# Designing a minibinder against a Nannocystis antitoxin-domain protein

The target is an antitoxin Xre/MbcA/ParS toxin-binding domain-containing protein from Nannocystis.

Target sequence: MMENLEDHYAGDAAWNAFAPLFRGQLADYASAEQLKQLLGGDEELADVVYGSVGDSALQWVIQPIPALSGLSPVQCLASDKTRNRLREMLLRMPR

Starting minibinder sequence: SSEVRRGLIRIARIFARVSPRMGNEEILEVFERVVKKILESEEEKEEFLSIIKSRDKKKLKRFFRRFLKDESPEIIKLFDEALDEFQ

Predicted complex (target, then binder):
């Protein structure tokens, strides 16, 4: 039986312990404002994304990703379910 | 400072992975409070970084235990178990 990442989401408490550690990651990114805009103005999420994938972040957030069941990270922001899917993928990334 | 945050991120990912298995979300709230105390102190940040660079898991457990004096024995045990997975 196949389960989506959001079914294994570690929870908001895990995200809230994790995401603030990335604060300030965007300071050195020339495309920081564009990344924030693509992510719905969510600076915290943008810090996490840039800190996780680096300079390819703008391309990464608009491309379909198999771990997200073919959605892009930007598309994941449309619902709580897919938002949790994106968060769990970011929580699991090796780094 | 950025090396400290990277080390804490690696540990945060471990806690996110193990907390559901342990059925204890409280360790995440305790971890978040401990992280804030570490980041507020240059002395604690320096000690943490030294321990991470040494890859000495026993020192890492002792370092975190200093912040857990008022926590239940269950929380202290769960922290040790989570930190055993740190590489």
């Amino acid at each position: 039986m196949m389960e989506n990442l959001e079914d294994h989401y570690a929870g908001d408490a895990a995200w809230n312990a994790f995401a603030p550690l990335f604060r300030g990651q965007l300071a050195d990114y020339a495309s920081a404002e564009q990344l924030k805009q693509l992510l719905g103005g969510d600076e915290e999420l943008a810090d996490v994304v840039y800190g996780s994938v680096g300079d390819s972040a703008l391309q990464w957030v608009i491309q379909p990703i198999p771990a997200l069941s073919g959605l892009s990270p930007v598309q994941c922001l449309a619902s709580d379910k897919t938002r949790n899917r994106l968060r769990e993928m970011l929580l699991r990334m090796p780094r | 400072s950025s090396e400290v945050r990277r080390g804490l991120i690696r540990i945060a990912r471990i806690f996110a992975r193990v907390s559901p298995r342990m059925g204890n979300e409280e360790i995440l709230e305790v971890f978040e409070r401990v992280v804030k105390k570490i980041l507020e102190s240059e002395e604690e940040k320096e000690e943490f970084l030294s321990i991470i660079k040494s890859r000495d898991k026993k020192k890492l457990k002792r370092f975190f235990r200093r912040f857990l004096k008022d926590e239940s024995p269950e929380i202290i045990k769960l922290f040790d178990e989570a930190l055993d997975e740190f590489q």

Every structure and binding outcome here is computed, and none is measured.

## Step 1: R13→F

Q: The starting design is the first template, the running best against which a step is compared. What does R13→F, in the binder's first helix, do?

A: Predicted affinity is much lower. In the template, R13 lies against target F18, L91 and M93 and hydrogen-bonds to the backbone of target L90, L91, M93 and R95. With phenylalanine, no reliable arrangement of the complex emerges. An aromatic ring can cover nonpolar surface but has no polar group to offer the target's backbone, so the loss of those hydrogen bonds is a likely cause. R13 stays.

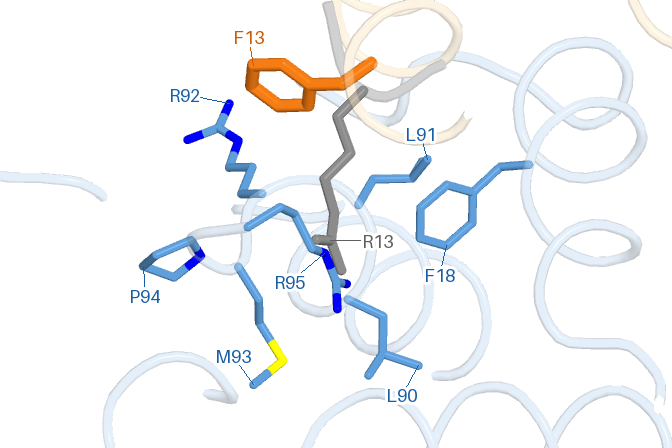
Binder R13→F near target F18 and L90 to R95, with the old side chain gray, the new one orange and target residues blue. Here and below, any dashes link polar atoms that lie close in one sampled model; the text counts only contacts that most of the models share.

## Step 2: L28→I

Q: How does the binder fare with L28→I, in its second helix?

A: Predicted binding is reduced. Leucine rests on target A13 and A14, and isoleucine touches the same pair, so the contacts alone do not explain the drop. The two side chains are isomers, equally nonpolar but branched at different carbons. The small target alanines may bring the helices close enough for such details of shape to matter. The template keeps L28.

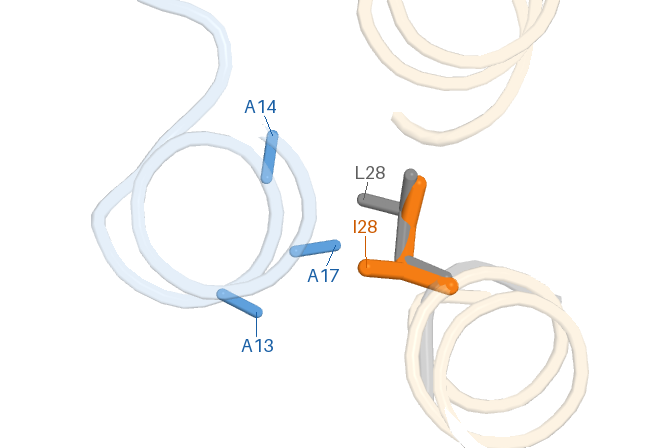
Binder L28→I beside target A13, A14 and A17.

## Step 3: L28→E

Q: What follows from L28→E at the same binder position?

A: The replacement is strongly disfavored by the calculation. Leucine covers target A13 and A14, whereas the glutamate variant cannot be placed on the target with any certainty. Alanine methyl groups offer nothing to a carboxylate, and burying a charge against them would mean stripping away its water without compensation. This spot probably needs a nonpolar side chain, and glutamate is dropped.

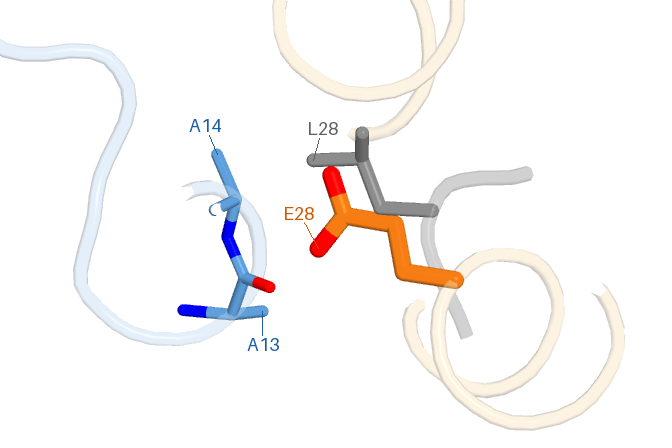
Binder L28→E with target A13 and A14.

## Step 4: G7→R

Q: What is the effect of G7→R, in the binder's first helix?

A: The predicted effect is strongly negative. G7 makes no consistent contact with the target, yet the arginine variant has no dependable binding mode. No lost contact accounts for this. A long, charged side chain in place of glycine might disturb the binder's own packing, but that is conjecture. G7 is retained.

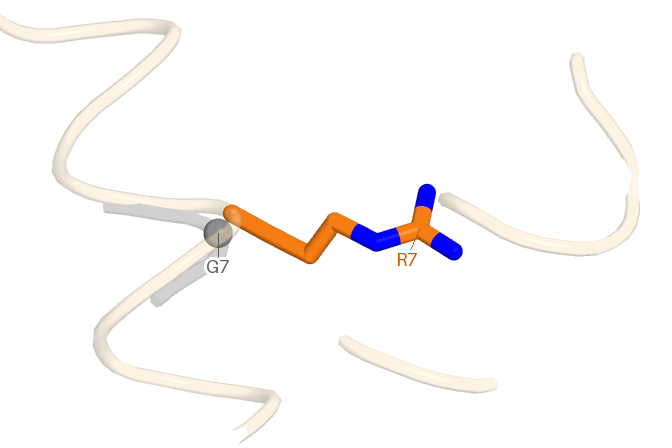
Binder G7→R, with no target residue near enough to be drawn.

## Step 5: I9→W

Q: How does the complex respond to I9→W, also in the binder's first helix?

A: Tryptophan is predicted to destabilize the complex severely. I9 nestles against target L21 and F22, a nonpolar patch well matched to an aliphatic side chain, while the variant's position on the target is left unresolved. Tryptophan is hydrophobic too, but its rigid double ring is much larger and probably does not fit the space that isoleucine fills. The template is unchanged.

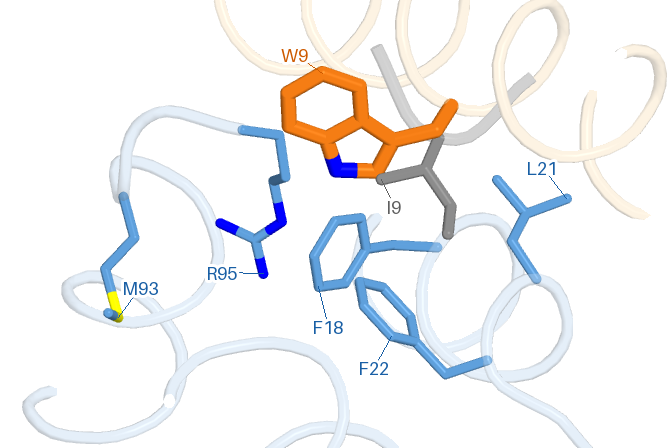
Binder I9→W among target F18, L21, F22, M93 and R95.

## Step 6: A16→L

Q: What comes of A16→L, further along that helix?

A: Predicted affinity falls sharply. Binder A16 only grazes target A10, A14 and L91, and with leucine the calculation finds no convincing way to seat the binder. Light contact need not mean spare room. Alanine may be what lets this helix lie close to the target, and three extra carbons could prop the surfaces apart. A16 remains.

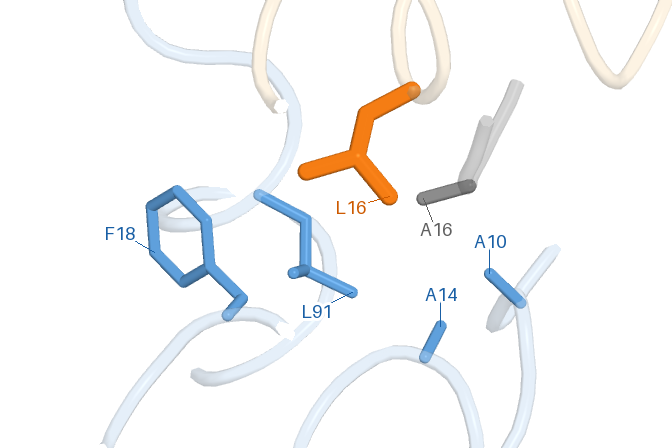
Binder A16→L facing target A10, A14, F18 and L91.

## Step 7: R5→E and R13→G

Q: What happens when R5→E and R13→G are made together in the binder's first helix?

A: Predicted binding is greatly reduced. In the template, R5 hydrogen-bonds to the backbone of target P20 and L21, while R13 touches target F18 and grips the backbone near the target's C-terminus. The double variant yields no trustworthy complex. Glutamate cannot donate hydrogen bonds as arginine does, and glycine removes a whole side chain and tends to loosen a helix. Either could be responsible, and neither is kept.

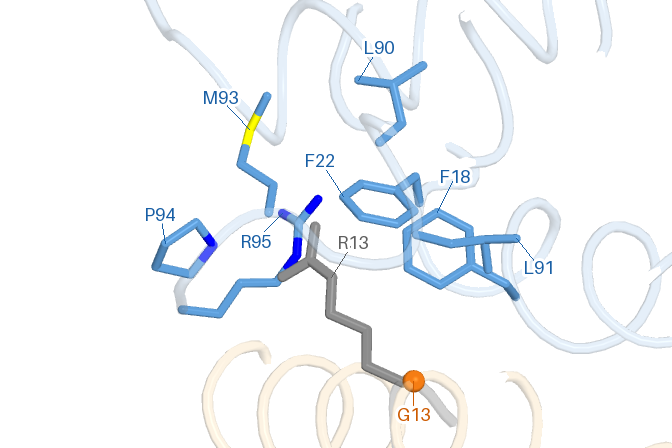
Binder R13→G near target F18, F22, L90, L91 and M93 to R95.

## Step 8: L8→F and R13→K

Q: How does the calculation treat L8→F combined with R13→K, both in the binder's first helix?

A: It disfavors the pair heavily. Binder L8 leans on target L21, and R13 bonds to several backbone groups between target L90 and R95, but the variant has no well-defined placement. Lysine preserves the positive charge while trading arginine's broad, flat group of donors for a single amine. Phenylalanine may also crowd target L21. The two effects cannot be separated, though keeping the charge at position 13 is evidently not enough in this combination. Both replacements are discarded.

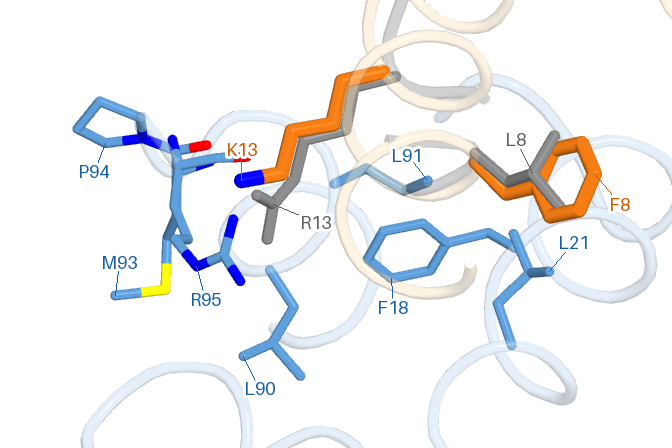
Binder L8→F and R13→K, laid onto the template's pose, near target F18, L21, L90, L91 and M93 to R95.

## Step 9: L39→W

Q: What does L39→W, in the binder's second helix, do to the complex?

A: The predicted effect is negative, and large. L39 merely brushes target L21, and with tryptophan the docking becomes uncertain. So faint a contact explains little. The bulky ring may collide with the target or upset the packing of the binder's own helices. L39 stays in the template.

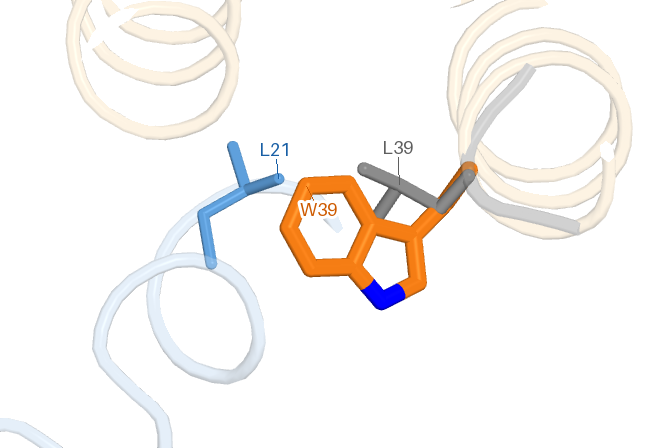
Binder L39→W, laid onto the template's pose, next to target L21.

## Step 10: L28→V

Q: What results from L28→V, in the binder's second helix?

A: Predicted affinity is higher. Valine sits on target A13 and A14 just as leucine does, so the gain involves no new partner. Of the side chains tried here, valine is the smallest, and it remains nonpolar. It branches at the same carbon as isoleucine, which suggests that size is what separates them: one carbon fewer may let the helix settle more comfortably onto the alanines. The V28 design becomes the template.

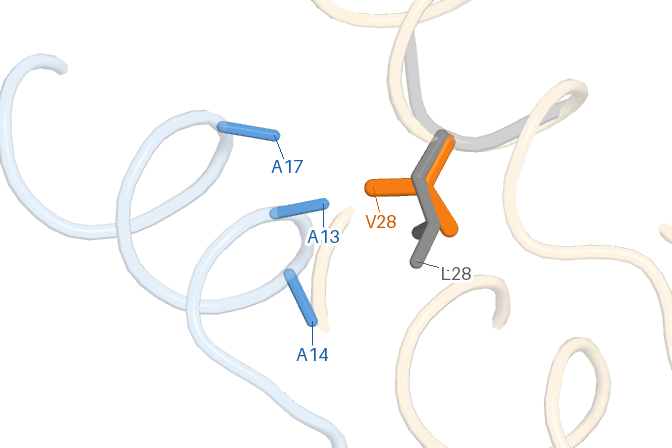
Binder L28→V beside target A13, A14 and A17.

## Step 11: A16→I

Q: How does the new template take A16→I, in the binder's first helix?

A: The replacement is predicted to destabilize the complex markedly. Where alanine skims target A10, A14 and L91, isoleucine presses against target A14, F18 and L91. Elsewhere, however, binder A12 loses its contact with target F18, and binder V28 loses target A13. The larger side chain seems to act as a wedge, gaining local packing at its neighbors' expense. That reading also fits the leucine result in step 6, and A16 is kept.

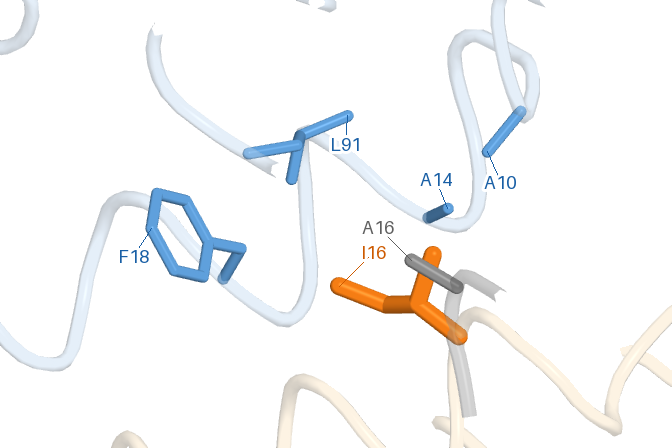
Binder A16→I facing target A10, A14, F18 and L91.

## Step 12: E25→Y

Q: What is the outcome of E25→Y, in the binder's second helix?

A: Predicted binding is substantially reduced. E25 lies against target A13, whereas tyrosine gives up that contact and only just reaches target A10. A flexible glutamate can rest its carbon chain on an alanine while leaving its charge in water. The stiff ring apparently cannot reproduce that fit, although one lost contact may not explain so large a drop. E25 remains.

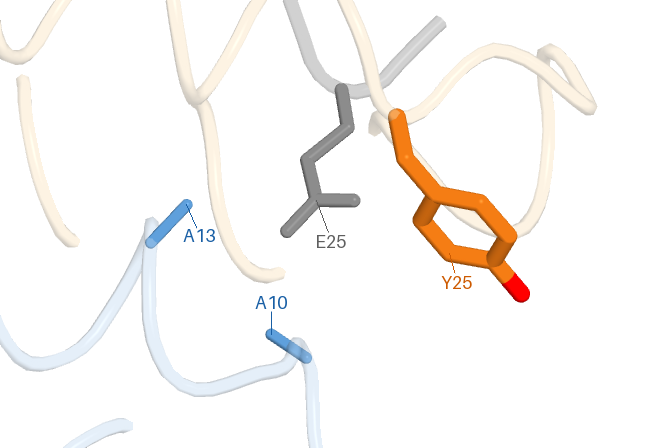
Binder E25→Y near target A10 and A13.

## Step 13: I9→Y

Q: How does I9→Y, in the binder's first helix, compare with the template?

A: Predicted affinity is far lower. Isoleucine fits against target L21 and F22, while the tyrosine variant finds no clear place on the target. Tyrosine is smaller than tryptophan but still long and rigid, and it brings a hydroxyl to a nonpolar patch. Taken with step 5, this suggests a site that suits a compact aliphatic group better than a large ring. I9 is retained.

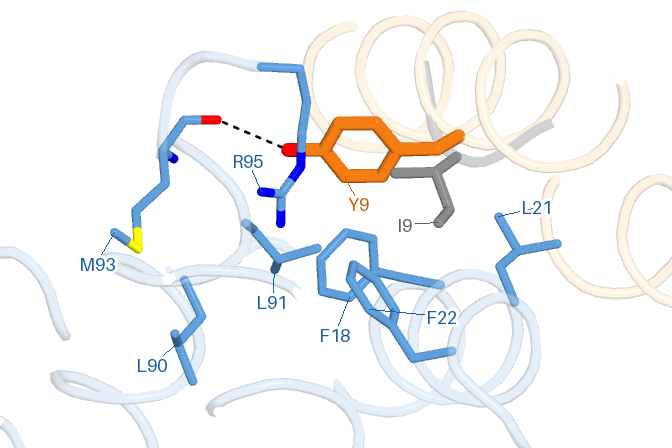
Binder I9→Y among target F18, L21, F22, L90, L91, M93 and R95.

## Step 14: R13→Q

Q: What does the calculation make of R13→Q, in the binder's first helix?

A: It favors the replacement strongly. Like arginine, glutamine lies against target F18 and L91 and hydrogen-bonds to the backbone of target L91 and M93. It gives up packing on target M93 and the bonds to the backbone of L90 and R95, but it now rests against target R95 and forms a different hydrogen bond with that residue. Binder I9 also gains contact with target F18.

A plausible reading is that the shorter, neutral amide, which both donates and accepts hydrogen bonds, fits more snugly and avoids putting a positive charge beside target R95. Q13 joins V28 in the template.

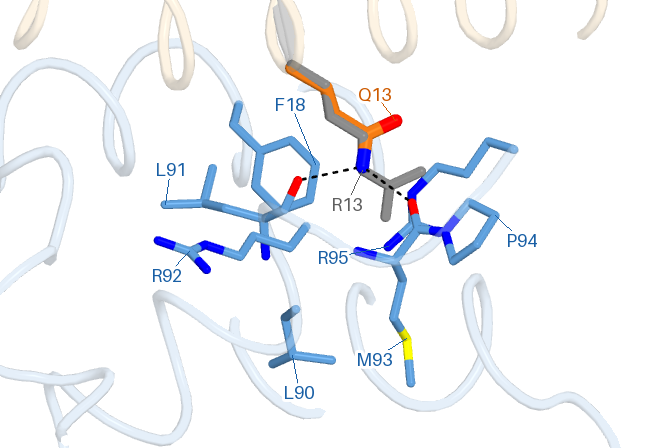
Binder R13→Q near target F18 and L90 to R95.

## Step 15: Q13→D and E32→Q

Q: What happens with Q13→D in the binder's first helix and E32→Q in its second?

A: Together they are predicted to destabilize the complex greatly. In the template, Q13 bonds to the backbone of target L91 and M93, and E32 rests on target A17. No credible complex is obtained for the variant. Aspartate is shorter than glutamine and cannot donate hydrogen bonds to backbone carbonyls, which makes it a reasonable suspect, but this step does not isolate it. The template keeps Q13 and E32.

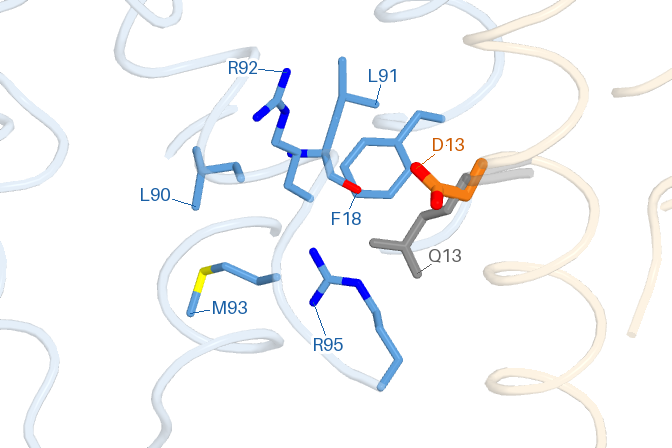
Binder Q13→D near target F18, L90 to M93 and R95.

## Step 16: P20→K and E32→Q

Q: What happens with P20→K in the binder's first helix and E32→Q in its second?

A: Predicted binding is improved. Binder P20 hardly reaches target A10, whereas lysine extends along target H8, Y9 and A10. Q32 keeps glutamate's contact with target A17 and adds a hydrogen bond to the backbone of target N16. Lysine's long chain offers more packing surface, and glutamine's amide supplies a donor that glutamate lacks, so either or both may contribute. Q32 is tolerated here, which points further toward aspartate as the problem in step 15. Both replacements are carried forward.

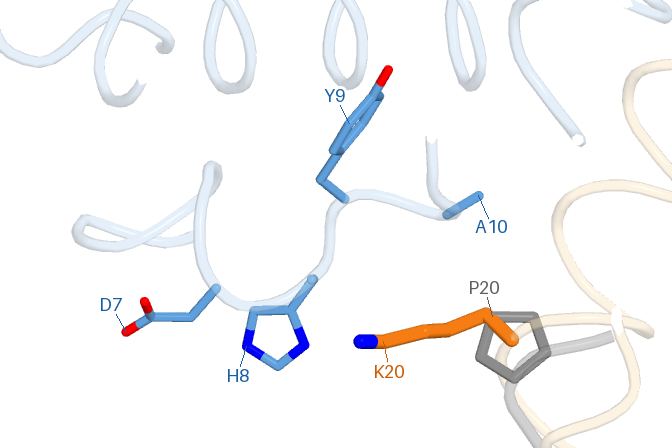
Binder P20→K alongside target D7, H8, Y9 and A10.

## The final design and what the target wants

The best design overall carries R13→Q, P20→K, L28→V and E32→Q. Its predicted affinity is much higher than that of the starting design, and its interface is modelled with confidence.

Final sequence: SSEVRRGLIRIAQIFARVSKRMGNEEIVEVFQRVVKKILESEEEKEEFLSIIKSRDKKKLKRFFRRFLKDESPEIIKLFDEALDEFQ

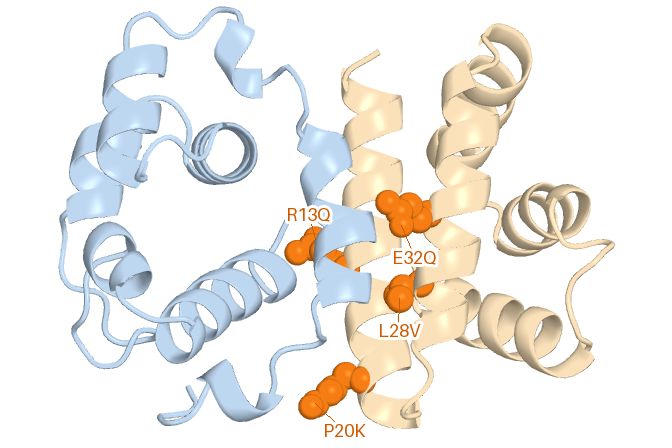
The final complex, with the target pale blue, the binder pale orange and the side chains that differ from the start as orange spheres.

The predictions favor a closely fitted nonpolar center, with binder L8, I9 and A12 covering target L21, F22 and F18. They also favor small side chains where the target presents alanines: valine at binder position 28, against target A13 and A14, and alanine at binder position 16.

Around that center, hydrogen bonds to the target's backbone recur. Glutamine is the best residue tried at binder position 13, where it engages target L91, M93 and R95. Binder R5 bonds to the backbone of target L21, binder R6 to that of target R95, and binder R10 lies against R95 as well. Binder E25 is preferred over tyrosine beside target A13. Binder K20, along target H8 to A10, and Q32, at target N16 and A17, are favored as a pair.

The predictions argue against large rings at binder positions 9, 13, 25 and 39, bulkier aliphatic groups at 16, a negative charge at 28 and probably at 13, and arginine at 7. Overall, they favor compact packing and well-placed hydrogen-bond donors over added bulk.